Side-chain swaps in a minibinder against a Pseudomonas antirestriction protein

The target, an antirestriction protein from Pseudomonas: MIIQDQESTPVTSTIVADADRLDFFPTYFGKYFMAGENLLYVHADRFVQNYQRGYWNFYTLSNGGFFAALDTDKEQHVVIADNYCSERMSAEAAGVTLMLFVLGRLLAARIPENESDRFIDLYHKLREFALEHAEAQAILTAID

The starting binder, 64 residues long: KGIIENIIDQIDTLLTQNKGKWKLGYDEEKGGTKVVFTDEIDENIKARIQELYKMLAEELAKEQ

The site centred on the target's stretch from Lys31 to Tyr41, where a loop ran into a helix bearing Phe33, Met34 and Ala35, and took in a second patch from Arg105 to Pro112. The binder met this surface with two helices, two strands and adjoining loops. Every structure and binding outcome described here was computed rather than measured. Each trial was compared with the parent sequence, meaning the best design up to that point.

Applied to the starting binder, Leu24Phe was predicted to disfavor binding. Leu24, on the binder's first strand, rested against the target's Phe33. The phenylalanine kept that contact and also reached the target's Pro26, so the contacts alone did not explain the loss. Touching more of the target did not make a better design, and leucine stayed.

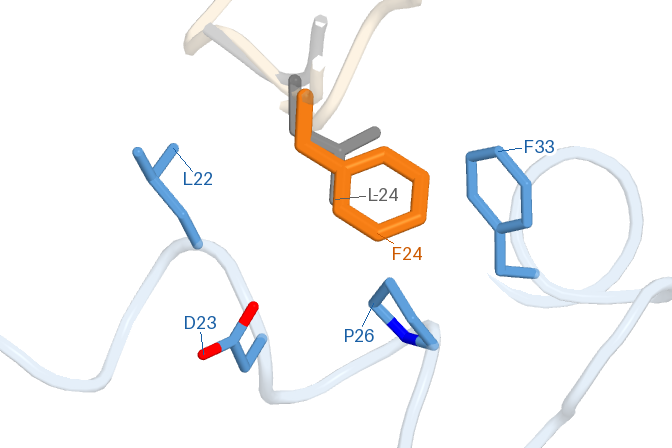
Leu24Phe beside the target's Leu22, Asp23, Pro26 and Phe33, with the old side chain gray, the new one orange and target residues blue. These views use one predicted model apiece and draw its polar contacts as dashes; a bond that most other predictions lack is treated as absent in the text.

In the Lys30Trp/Glu63Tyr variant, the binder's modelled hold on the target was far weaker. Both swaps removed a loop charge that lay near a like charge on the target, Lys30 near Arg53 and Glu63 near Asp82. Trp30 lay against the target's Tyr41 and Arg53, and Tyr63 made a backbone hydrogen bond with its Arg105. However, the binder's Glu5 lost its salt bridge to the target's Lys31 and its hydrogen bond to Tyr32, and the binder's Leu60 parted from the target's Asn38. The bulky rings may have shifted the fit, though neither could be blamed alone. The pair was dropped.

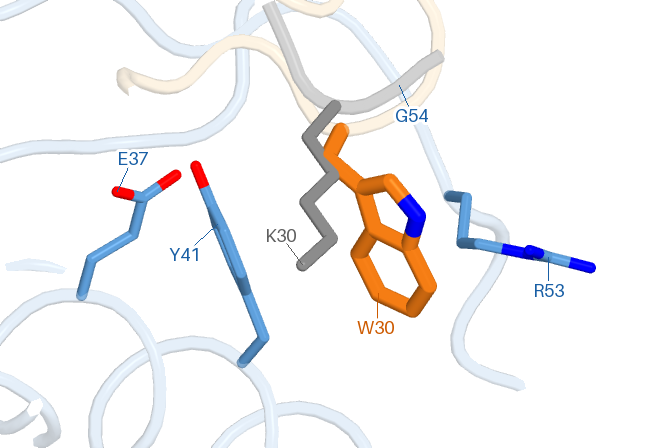
Lys30Trp with the target's Glu37, Tyr41, Arg53 and Gly54.

For the Lys62Tyr variant, the interface was predicted to bind worse. Lys62, in the binder's tail, only grazed the target's Arg105, and tyrosine found no lasting partner. The neighbouring Glu63 gained a salt bridge to Arg105, which left the decline without a clear explanation. Lysine was retained.

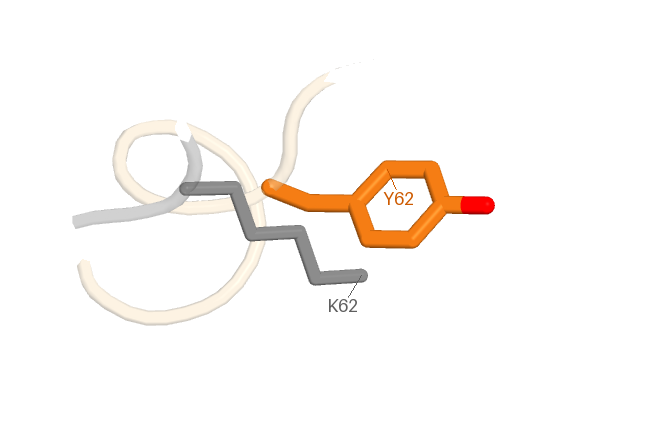
Lys62Tyr, with no target residue near enough to be drawn.

The Ile8Val trial gave a computed improvement on the parent sequence. From the binder's first helix, either residue sat against the target's Lys31 and Tyr32. With valine, the binder's Leu56 also reached the target's Met34, although Glu5 lost its salt bridge and hydrogen bond. Valine keeps isoleucine's branch next to the backbone but is one carbon smaller, which may have let the helices settle more comfortably. Val8 was carried forward.

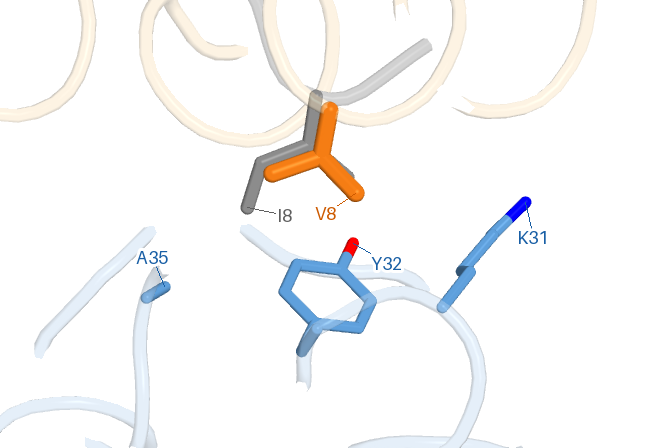
Ile8Val with the target's Lys31, Tyr32 and Ala35.

Applied to this new parent sequence, Gln64Ser was predicted to be about neutral for binding. The binder's last residue brushed the target's Arg105 as glutamine, and both Arg105 and Ala108 as serine. Such glancing contacts probably contributed little, and the swap was not kept.

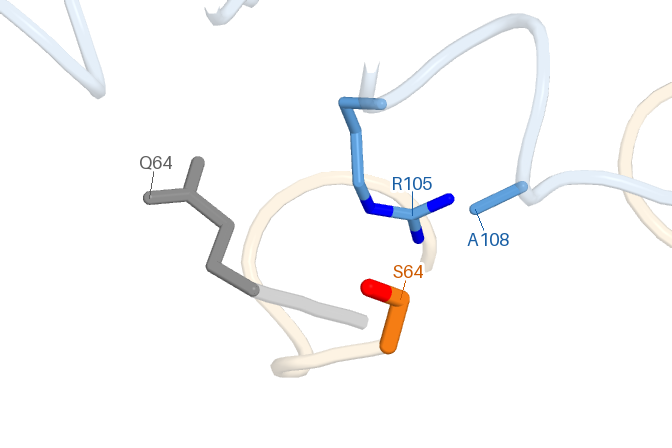
Gln64Ser near the target's Arg105 and Ala108, with the old binder laid onto the new pose.

In the Val8Leu variant, the expected hold on the target was far weaker. Valine had nestled against the target's Lys31 and Tyr32, whereas the leucine variant could not be placed reliably, so its contacts were unknown. Leucine is the same size as isoleucine but branches farther from the backbone, which suggested that shape mattered here as well as size. Valine remained.

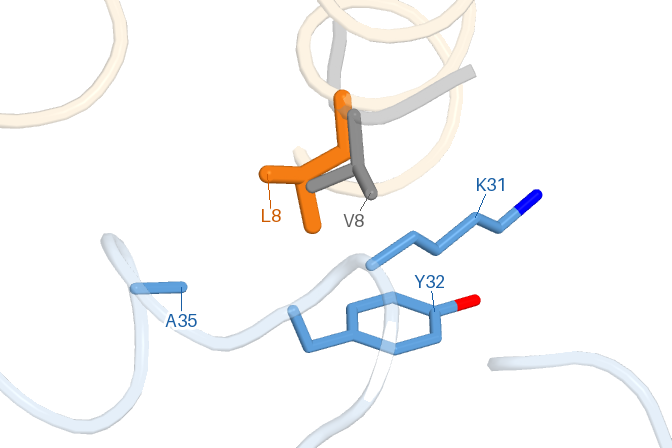
Val8Leu with the target's Lys31, Tyr32 and Ala35.

With Leu56Tyr, the interface was computed to bind far worse. Leu56, on the binder's second helix, lay over the target's Met34 and Ala35. No trustworthy arrangement emerged for the tyrosine variant. A long ring with a polar tip may simply not have fitted against this nonpolar patch, and the swap was discarded.

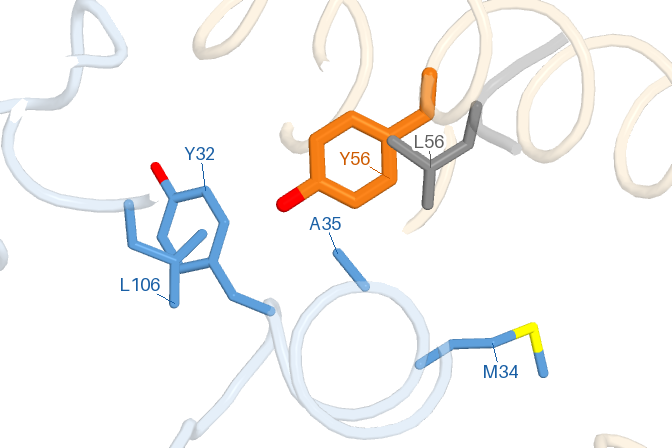
Leu56Tyr with the target's Tyr32, Met34, Ala35 and Leu106.

The Leu56Ile trial brought a large predicted regression from the parent sequence. Isoleucine kept the contact with the target's Ala35 but lost Met34, while the binder's Tyr26 picked up the target's Leu22. Since side-chain size was unchanged, the position seemed to need leucine's particular shape, and perhaps its greater ease in a helix. Leu56 stayed.

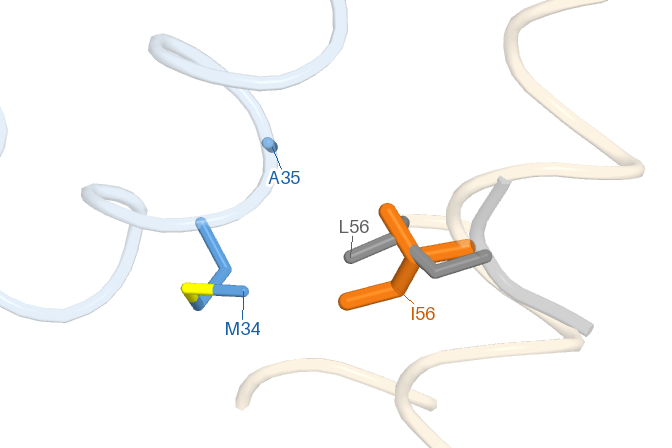
Leu56Ile with the target's Met34 and Ala35.

Made in the same parent sequence, Gln64Ala had little effect on predicted binding. Alanine settled against the target's Arg105, which glutamine had only skimmed. A methyl group at the end of a chain probably buries too little surface to matter, and the swap was not adopted.

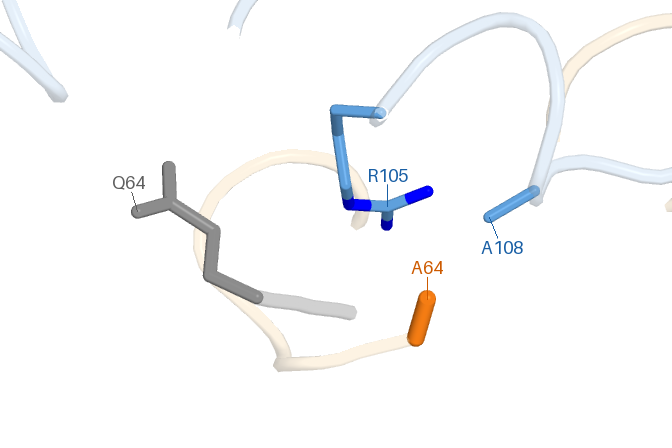
Gln64Ala near the target's Arg105 and Ala108, with the old binder superimposed on the new pose.

In the Gln64Asn variant, the modelled hold was essentially unchanged. The shorter amide traded a faint touch on the target's Arg105 for an equally faint one on Ala108. With serine, alanine and asparagine all faring like glutamine, this position appeared to bear little load. Glutamine was left in place.

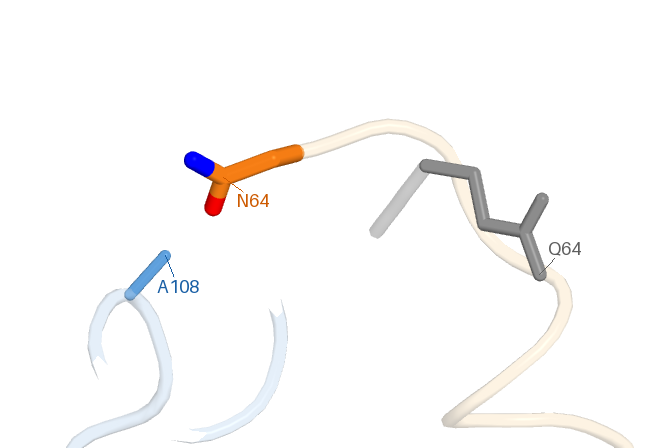
Gln64Asn near the target's Ala108, with the old binder overlaid on the new pose.

For the Glu5Val variant, the interface was predicted to bind better. Glu5, on the binder's first helix, had lost its polar bonds when Val8 came in and now only leaned on the target's Pro112. Valine touched both Pro112 and Ile111. Elsewhere, the binder's Thr33 replaced Leu56 against the target's Met34. A carboxylate without a partner is costly to shield from water, so a small hydrophobic residue plausibly suited this part of the target's loop better. Val5 joined Val8 in the parent sequence.

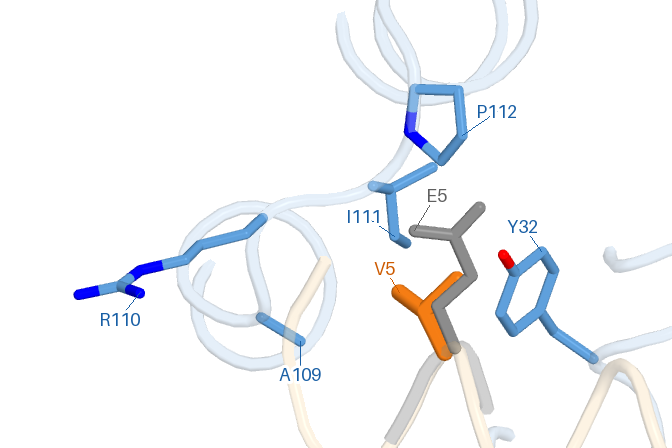
Glu5Val with the target's Tyr32, Ala109, Arg110, Ile111 and Pro112.

The Gly32Arg/Tyr53Gln trial was a computed improvement on the parent sequence. Gly32, on the binder's second strand, had scarcely reached the target's Glu37 and Tyr41. Arginine hydrogen-bonded to the target's Asn38 and lay along Tyr41, as its long stem and flat, polar tip allow. On the binder's second helix, Gln53 kept tyrosine's contact with the target's Met34. That methionine also gained the binder's Ile11 and Leu56 as neighbours and lost Thr33. The arginine contacts offered a tempting explanation, but neither swap was tried alone, so the credit belonged to the pair. Both were carried forward.

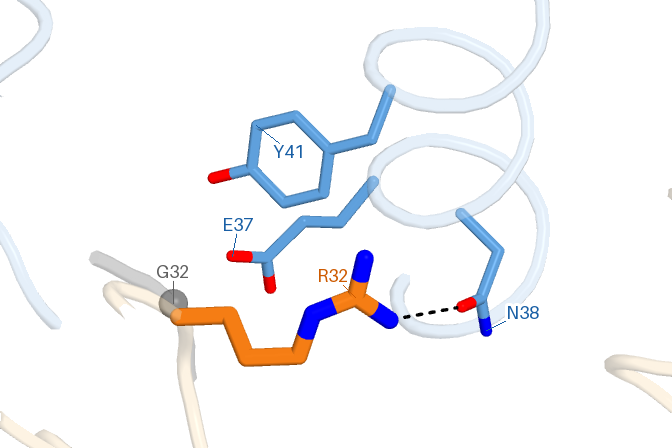
Gly32Arg with the target's Glu37, Asn38 and Tyr41.

Applied to that parent sequence, Thr13Asp/Ala61Lys was predicted to be roughly binding-neutral. The binder's position 13 had no consistent contact with the target as either residue. Ala61 had lightly touched the target's Val42 and Arg46, and Lys61 made a backbone hydrogen bond with Arg46. A bond at the rim, where water competes, may have been worth little. Neither swap was kept.

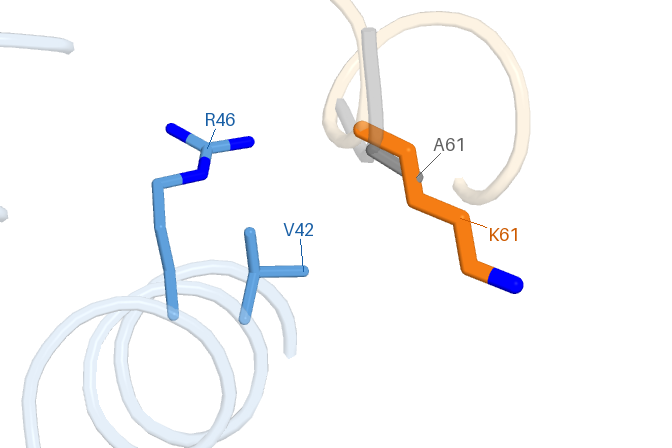
Ala61Lys with the target's Val42 and Arg46.

In the Asp9Asn variant, the computed hold on the target was about the same. On the binder's first helix, a salt bridge to the target's Lys31 became a hydrogen bond, and Leu15 gained a contact with the target's Phe33. A neutral polar partner apparently served the lysine about as well as a charged one. Aspartate stayed.

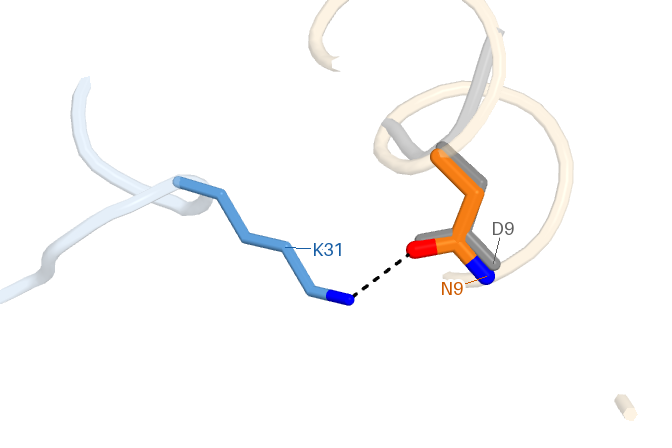
Asp9Asn with the target's Lys31.

With Ile4Met, the interface was expected to bind much as before. Ile4, near the start of the binder's first helix, by now made only marginal contact with the target's Ala109. Methionine stretched to the target's Tyr32 and Ile111, but the cost of ordering a flexible side chain may have offset that gain. Isoleucine was retained.

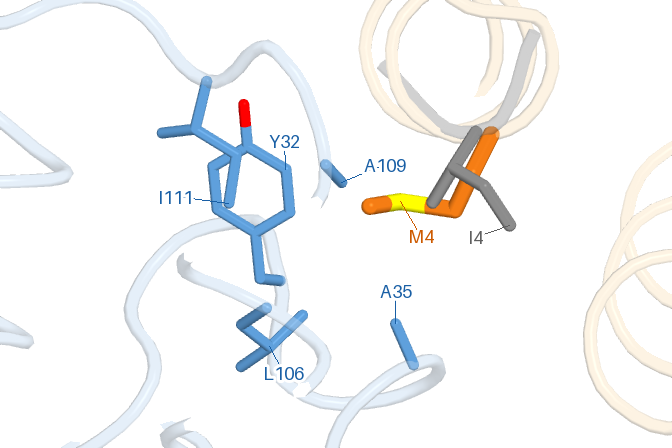
Ile4Met with the target's Tyr32, Ala35, Leu106, Ala109 and Ile111.

The Lys30Asn trial showed no appreciable change from the parent sequence in predicted binding. The binder's loop lysine just reached the target's Arg53, and asparagine removed the like charge and formed a backbone hydrogen bond with that residue. Any repulsion had probably been mild, and the swap was not taken up.

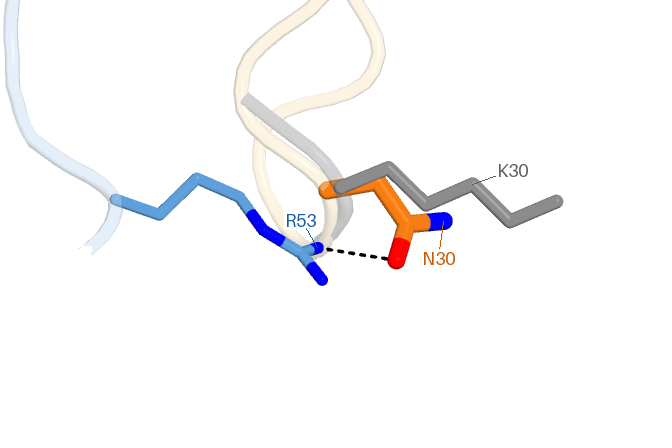
Lys30Asn with the target's Arg53.

The best design overall carried Glu5Val/Ile8Val/Gly32Arg/Tyr53Gln. It was predicted to bind far better than the starting binder, and its interface was modelled with confidence.

Its sequence: KGIIVNIVDQIDTLLTQNKGKWKLGYDEEKGRTKVVFTDEIDENIKARIQELQKMLAEELAKEQ

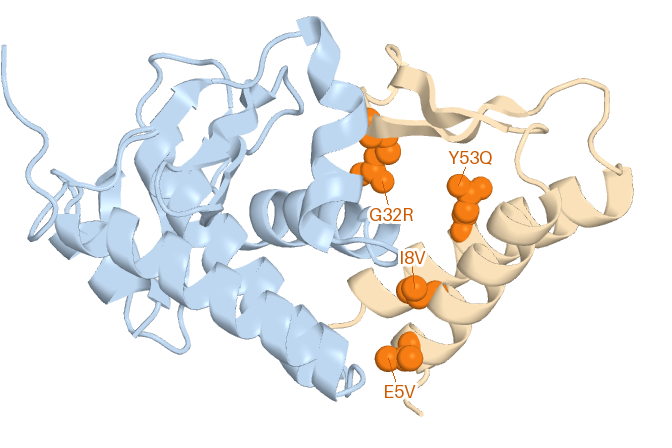
The whole final complex, with the target pale blue, the binder pale orange and the side chains that differ from the start shown as orange spheres.

The predictions favored a binder with closely fitted aliphatic side chains: valine at position 8 against the target's Lys31 and Tyr32, valine at 5 beside its Ile111, and leucine at 56 over its Met34 and Ala35. They also favored, as a pair, arginine at 32 reaching the target's Asn38 and Tyr41 and glutamine at 53 beside Met34. Leucine was preferred to phenylalanine at 24, facing the target's Phe33, while either aspartate or asparagine at 9 could partner Lys31. The binder's Ile11, Asp12, Thr33 and Leu60 completed the modelled interface, with Thr33 hydrogen-bonded to the target's Glu37 and Leu60 against its Ala35, Asn38 and Leu39, but these binder positions were never varied.

The predictions ran most strongly against leucine at 8, tyrosine or isoleucine at 56, and tryptophan at 30 combined with tyrosine at 63, and they also disfavored tyrosine at 62. They were largely indifferent to the swaps tried at 4, 13, 61 and 64 and to asparagine at 30, even where these added contacts.